Client: The target is a translation initiation inhibitor from Gammaproteobacteria.

Target sequence: MLRHYNEPTLGIPSFPGSHLVMDDHYIYLSGLTAADLPDGAALLGDIRAETHQIMEYLSRLLAHAECTLDDSVRVDVHLTDLALQADFDAVYARWFSAPFYPTRTCTVSPQLAGGASVEVTLMARRPQQR

Starting minibinder: NKRLEKILKILEEVMKNPELLDDKEQRKYLIKLEENIESDDEELLLNLARGIFKYKKAEKGLKEGDYSKSEYETFKNQFEIREKRVIKYFKSQ

A model of the two together, with the target as the first chain:
């Protein structure tokens, strides 16, 4: 069964998309930037702060589905500059259980919505019914 | 099952004594099990282990000023989600 969810603390999405869609097996999250977050404007340009708040909100979205970031199977990362990757990764890694990270692609996008430095898109797997 | 008993013992000890988070032999053992899971029970408990380790690391990091209170609360919540999943599973047996 297909379900849609928008997190009230994030407000109405600024684009034609849902924060979270899930079927019986998977959870699909829209890409988030700090510009999408309450009080996120103050974080823009601080890659560590942007990353922390994004990961925290991805965790809140997954919690709606009774899942955690350790249920993640796929992550797509867009950075505005590759020089940001080491600082991004230092924060990002805290949210997972080494060495069992989700699959990931990290690319450079010269500009992100709202002036953000990073965008993270995530897919997770739901626990199987027993 | 001796594998499950050892996993449970490690989890219990880490909850009581977070200093065991740095025990490299326990970590290597759990990683080896995750690479070759033998049952749904093992998968469930090893996923709970992930939650415990992150939660206890965040607890230690909060005390040392390396983690914020917000980070700690988030990892505590993630642990609680994993714990509920284990409880629901074993209640359904």
């Amino acid at each position: 069964m297909l379900r849609h969810y928008n997190e009230p603390t994030l407000g109405i999405p600024s684009f034609p998309g849902s924060h979270l869609v899930m079927d019986d097996h998977y959870i699909y999250l829209s890409g988030l930037t700090a510009a999408d977050l309450p009080d996120g404007a103050a974080l823009l340009g601080d890659i560590r702060a942007e990353t922390h708040q994004i990961m925290e909100y991805l965790s809140r979205l997954l919690a709606h589905a009774e899942c955690t970031l350790d249920d993640s199977v796929r992550v797509d990362v867009h950075l505005t500059d590759l020089a940001l990757q080491a600082d991004f990764d230092a924060v990002y890694a805290r949210w997972f259980s080494a060495p069992f990270y989700p699959t990931r692609t990290c690319t450079v996008s010269p500009q992100l919505a709202g002036g953000a430095s990073v965008e993270v898109t995530l897919m997770a797997r739901r626990p199987q019914q027993r | 099952n001796k594998r499950l008993e050892k996993i449970l013992k490690i989890l219990e000890e880490v909850m009581k004594n977070p200093e065991l988070l740095d025990d490299k032999e326990q970590r290597k053992y759990l990683i080896k099990l995750e690479e070759n899971i033998e049952s749904d029970d093992e998968e469930l408990l090893l996923n709970l282990a992930r939650g415990i380790f992150k939660y206890k690391k965040a607890e230690k990091g909060l005390k040392e000023g390396d983690y914020s209170k917000s980070e700690y609360e988030t990892f505590k919540n993630q642990f609680e989600i994993r714990e509920k999943r284990v409880i629901k599973y074993f209640k359904s047996q």

Consultant: Every structure and binding outcome here is a computer prediction rather than a measurement.

Client: Does R27E in the binder raise, lower or preserve binding?

Consultant: It lowers predicted binding, so the starting design remains the reference. Neither side chain at this helix 2 position holds a steady target contact. Elsewhere, binder R50 loses its salt bridge to target D70, and binder L30 replaces I31 and E35 against target F100, so the effect may be indirect.

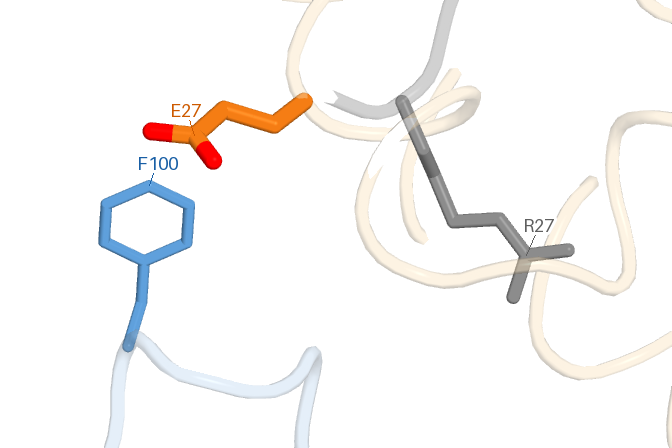
R27E near target F100, with the old side chain gray, the new one orange and the target blue. In every panel, a dashed line is a polar contact in that particular model; some don't hold up in repeat predictions, and the text doesn't count them.

Client: I need a binder at least as good as the reference. Does E34D/K88R/Y89R clear that bar?

Consultant: No, it is predicted to fall far short. Binder D34 still meets target F100, R88 pairs with target E66, and R89 grazes target Q129. However, binder R50 loses its salt bridge and Q78 its hydrogen bond to the target's L69 backbone. No single change can be blamed.

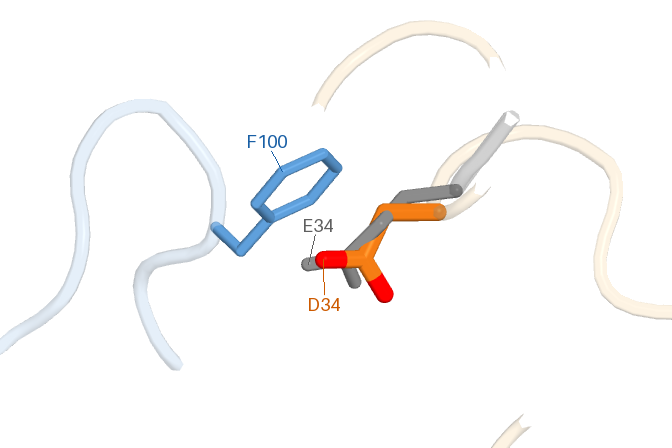
E34D beside target F100.

Client: Choose one label for E34V: beneficial, detrimental or neutral.

Consultant: Detrimental, in the model. Valine, like glutamate, rests against target F100, while binder F75 loses contact with target R94. Valine's branched side chain may suit helix 2 less well, though that is an inference.

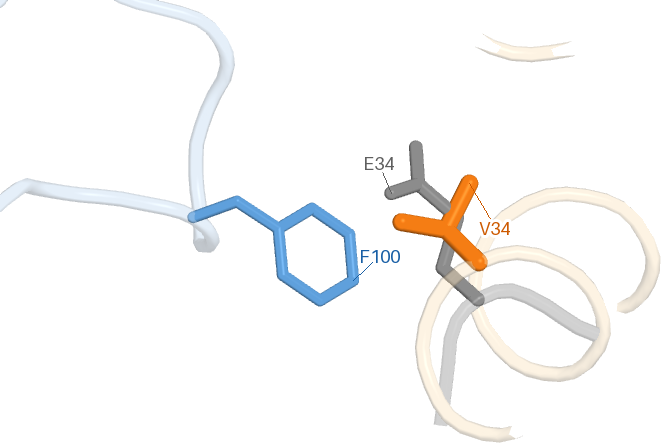
E34V beside target F100.

Client: Sort E71D into a bin: stronger binder, weaker binder or no change.

Consultant: Weaker binder, as predicted. From helix 4, binder E71 lies against target H52 and forms a salt bridge with target R94. Aspartate hydrogen-bonds to H52 but loses the bridge, which suggests that reach matters as well as charge.

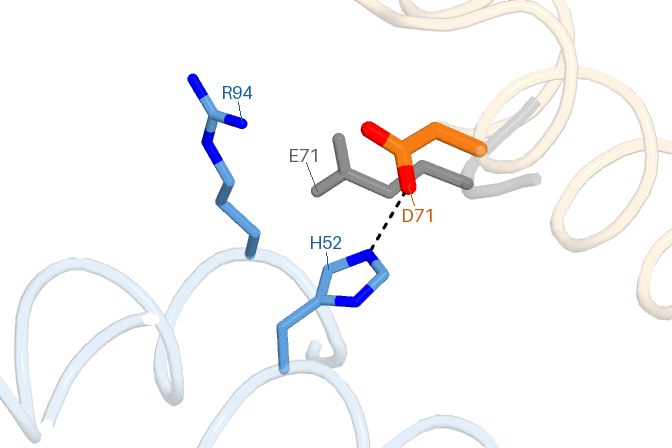
E71D with target H52 and R94.

Client: Does D66E/E71N/R82W make a better or a worse binder?

Consultant: A far worse one is predicted, and the mutant cannot be placed reliably on the target. In the reference, binder D66 and E71 pair with target R94, while R82 engages target T68, D70 and D71. Lost charge pairing or tryptophan's bulk could be responsible, but the effects cannot be separated.

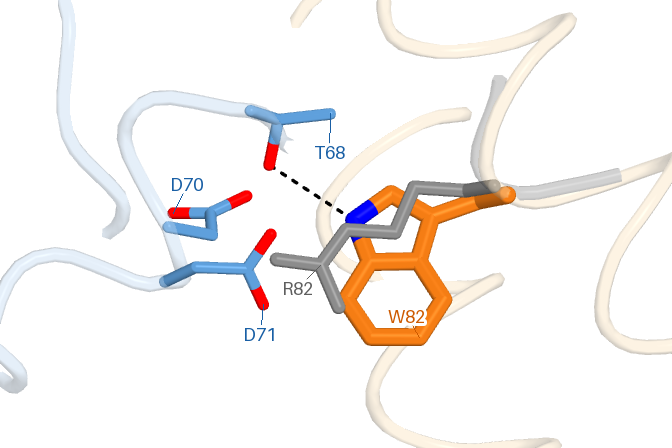
R82W with target T68, D70 and D71.

Client: Does Y89F raise, lower or preserve binding?

Consultant: It lowers computed binding. Binder Y89, late in helix 4, only brushes target R130, and phenylalanine, lacking the hydroxyl, has no lasting contact. The bridge from binder R50 to target D70 also disappears, along with some packing on target F100. The local contacts do not explain why.

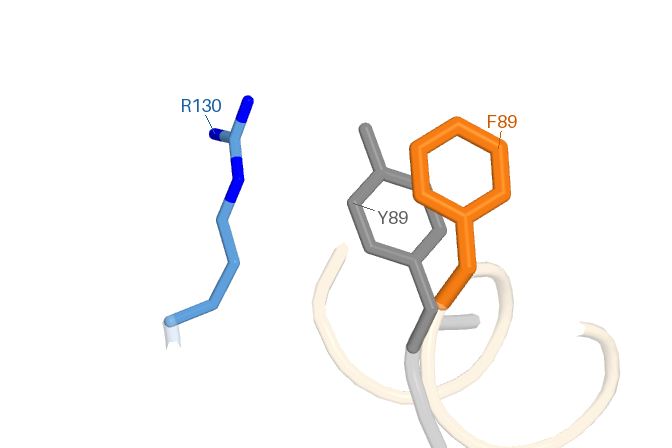
Y89F near target R130.

Client: Does E71K at least match the reference?

Consultant: No, its predicted binding falls far short, with no dependable bound arrangement. Lysine puts a positive charge where binder E71 pairs with target R94, so attraction plausibly becomes repulsion. Together with E71D, this argues for a long acidic side chain.

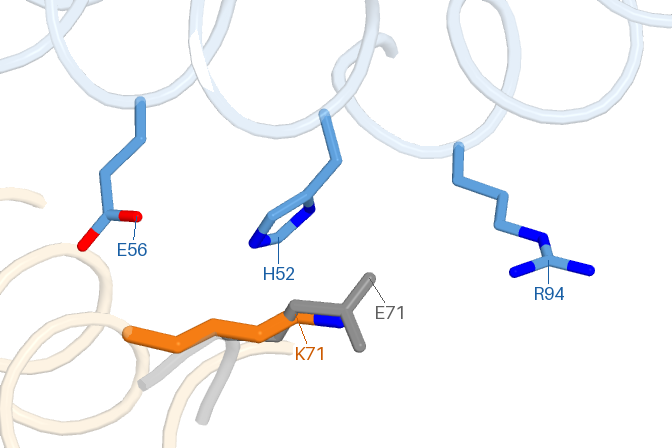
E71K with target H52, E56 and R94.

Client: Which label fits L20K/F75L/Q78E: beneficial, detrimental or neutral?

Consultant: Beneficial by prediction, and this mutant becomes the reference. On helix 4, binder E78 keeps glutamine's contacts with target T68 and L69 and adds a hydrogen bond to target S59. The smaller L75 stays against target W95 but leaves target R94. Binder loop position 20 has no steady contact before or after, while binder D40 gains a salt bridge to target R125. The credit belongs to the changes as a set.

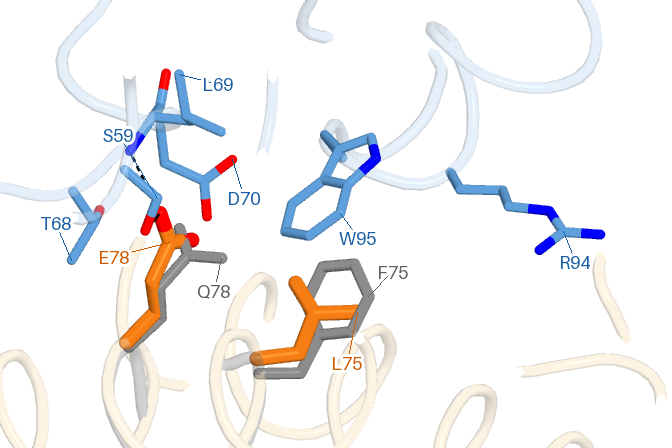
Q78E and F75L with target S59, T68, L69, R94 and W95.

Client: Where does L33I belong: stronger, weaker or no change?

Consultant: Essentially no change in modelled binding, so the reference keeps leucine. Neither isomer engages the target steadily from this helix 2 position, which fits a conservative swap having little effect.

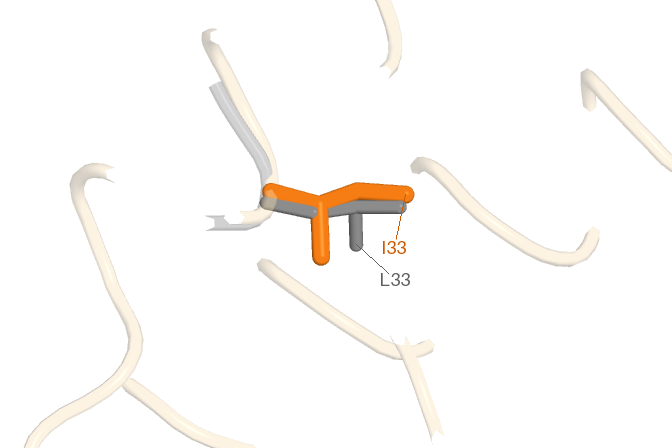
L33I, with no target residue near enough to draw.

Client: Is the binder better or worse with R27L?

Consultant: Worse, according to the prediction. In the current reference, binder R27 touches target P99, and leucine does too. However, binder R50 loses its bridge to target D70 and its hydrogen bond to the target's F100 backbone, and binder D40 loses its bridge to target R125. Those polar losses may account for the decline.

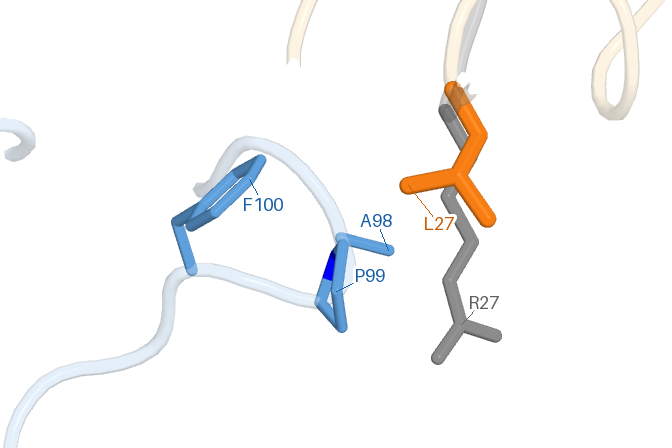
R27L with target A98, P99 and F100.

Client: Does K54F/S70N/T74R raise, lower or preserve binding?

Consultant: It sharply lowers predicted binding, leaving no trustworthy pose. From helix 3, binder K54 pairs with target D70 and hydrogen-bonds to the target's W95 backbone, and phenylalanine's side chain can do neither. But binder S70 bonds to target E56 and T74 touches target W95, so any of these changes could contribute.

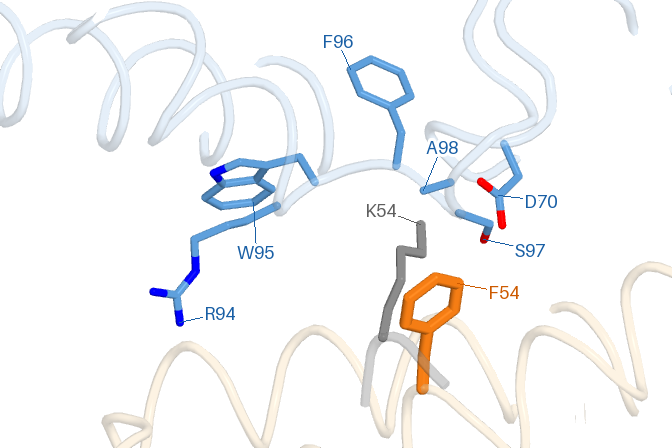
K54F with target D70, W95, F96 and their neighbors.

Client: Does L75W clear the bar set by the reference?

Consultant: No, it is expected to fall far below it. Tryptophan touches target R94 as well as leucine's partner, target W95. Yet the salt bridges from binder D66 to target R94 and from binder R50 to target D70 vanish. The large ring may shift how the binder sits.

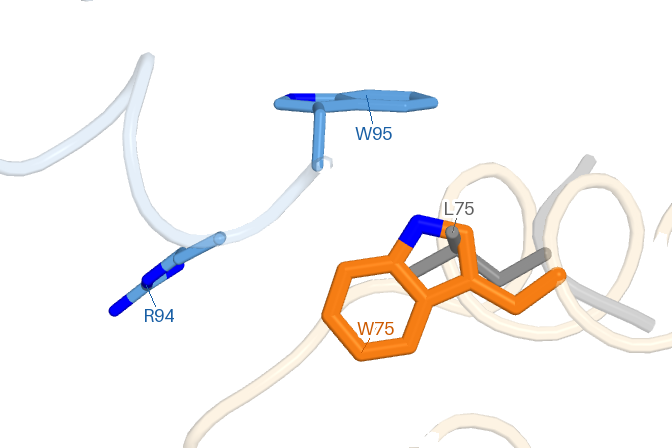
L75W with target R94 and W95.

Client: On the current reference, is R27E beneficial, detrimental or neutral?

Consultant: Beneficial in the model, and it is carried into the new reference. Binder E27 lies against target A98 and P99, where arginine meets only P99. The same change hurts the starting design, where it has no steady contact, so its value appears to depend on L20K/F75L/Q78E.

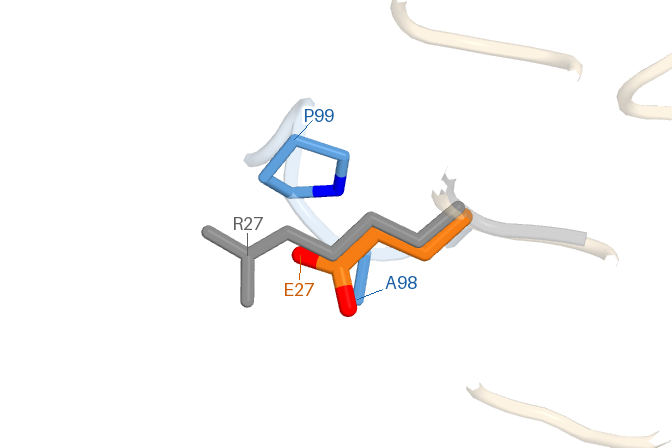
R27E with target A98 and P99.

Client: Which bin takes K88R: stronger, weaker or no change?

Consultant: No real change is predicted, and lysine stays. Binder K88 only skims target Q129, whereas arginine forms a salt bridge with target E66. A bridge at the interface's edge may gain little over contact with water.

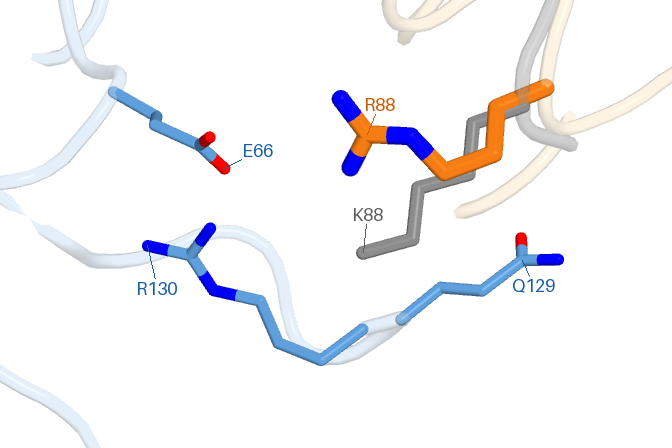
K88R with target E66, Q129 and R130.

Client: Would D40T/K54N/E78Y give a better or a worse binder?

Consultant: A far worse one by prediction, with no credible docked structure. The changes remove the charges that pair binder D40 with target R125 and binder K54 with target D70. They also put a bulky ring where E78 bonds to target S59 and L69. Their individual costs are unknown.

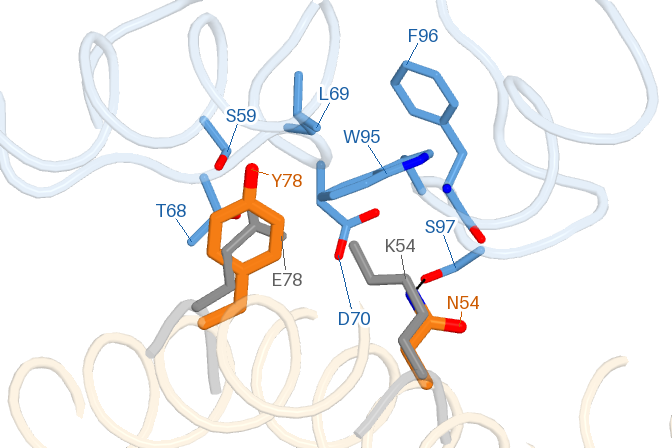
E78Y and K54N with target S59, T68, L69, D70 and W95.

Client: Does R82Q raise, lower or preserve binding?

Consultant: It raises predicted binding, making this mutant the reference. On helix 4, glutamine keeps arginine's hydrogen bond and packing with target T68 but gives up the salt bridge to target D71, which binder R85 still engages. Binder E78 also gains packing against target L69. A smaller polar side chain may let this stretch settle more snugly.

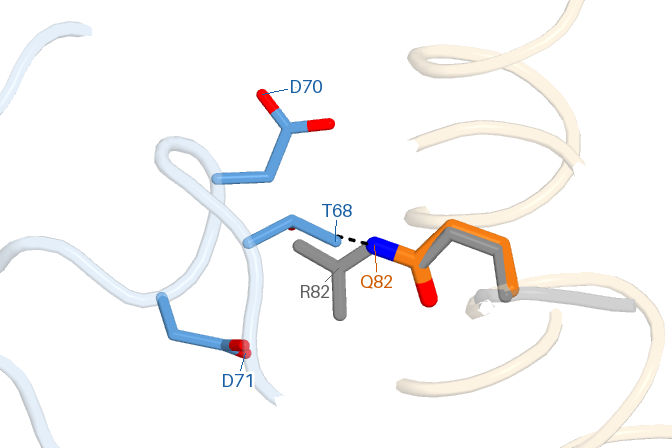
R82Q with target T68, D70 and D71.

Client: Which design is best overall?

Consultant: The one carrying L20K/R27E/F75L/Q78E/R82Q, which has a confidently modelled interface and is predicted to bind far better than the start.

Final sequence: NKRLEKILKILEEVMKNPEKLDDKEQEKYLIKLEENIESDDEELLLNLARGIFKYKKAEKGLKEGDYSKSEYETLKNEFEIQEKRVIKYFKSQ

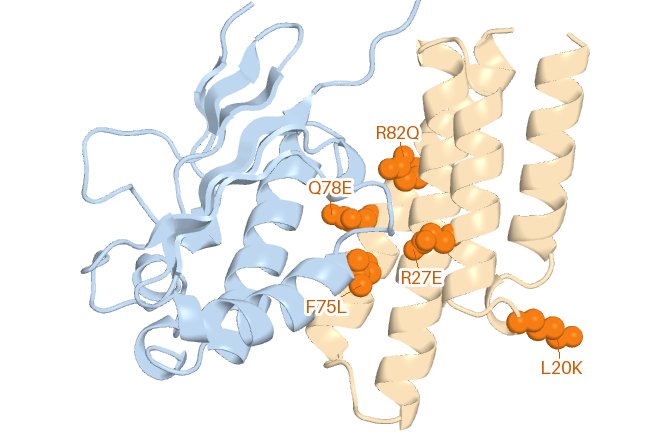
The whole final complex, with the target pale blue, the binder pale orange and side chains that differ from the start as orange spheres.

Client: What does this target want from a binder?

Consultant: The predictions favor matched charges around modest packing. Binder R50 and K54 supply positive charge to target D70, as R85 does to target D71. Acidic binder D40 and E43 meet target R125, and binder position 71 does best with glutamate reaching target R94.

Along helix 4, they favor medium-sized hydrogen-bonding residues, with binder E78 at target S59 and L69, and Q82 at target T68. Binder T74 and L75 cover target W95, although L75 and E78 are supported only jointly with K20. On helix 2, binder L30 and E34 lie against target F100, and E27 helps in the background where it meets target A98 and P99.

The predictions disfavor shortening binder E71 or reversing its charge, and placing tryptophan at 75, valine at 34, leucine at 27 or phenylalanine at 89. Combinations replacing binder K54 also fare badly. An extra salt bridge does not guarantee a gain, but losing the one between binder R50 and target D70 repeatedly accompanies weaker predicted binding.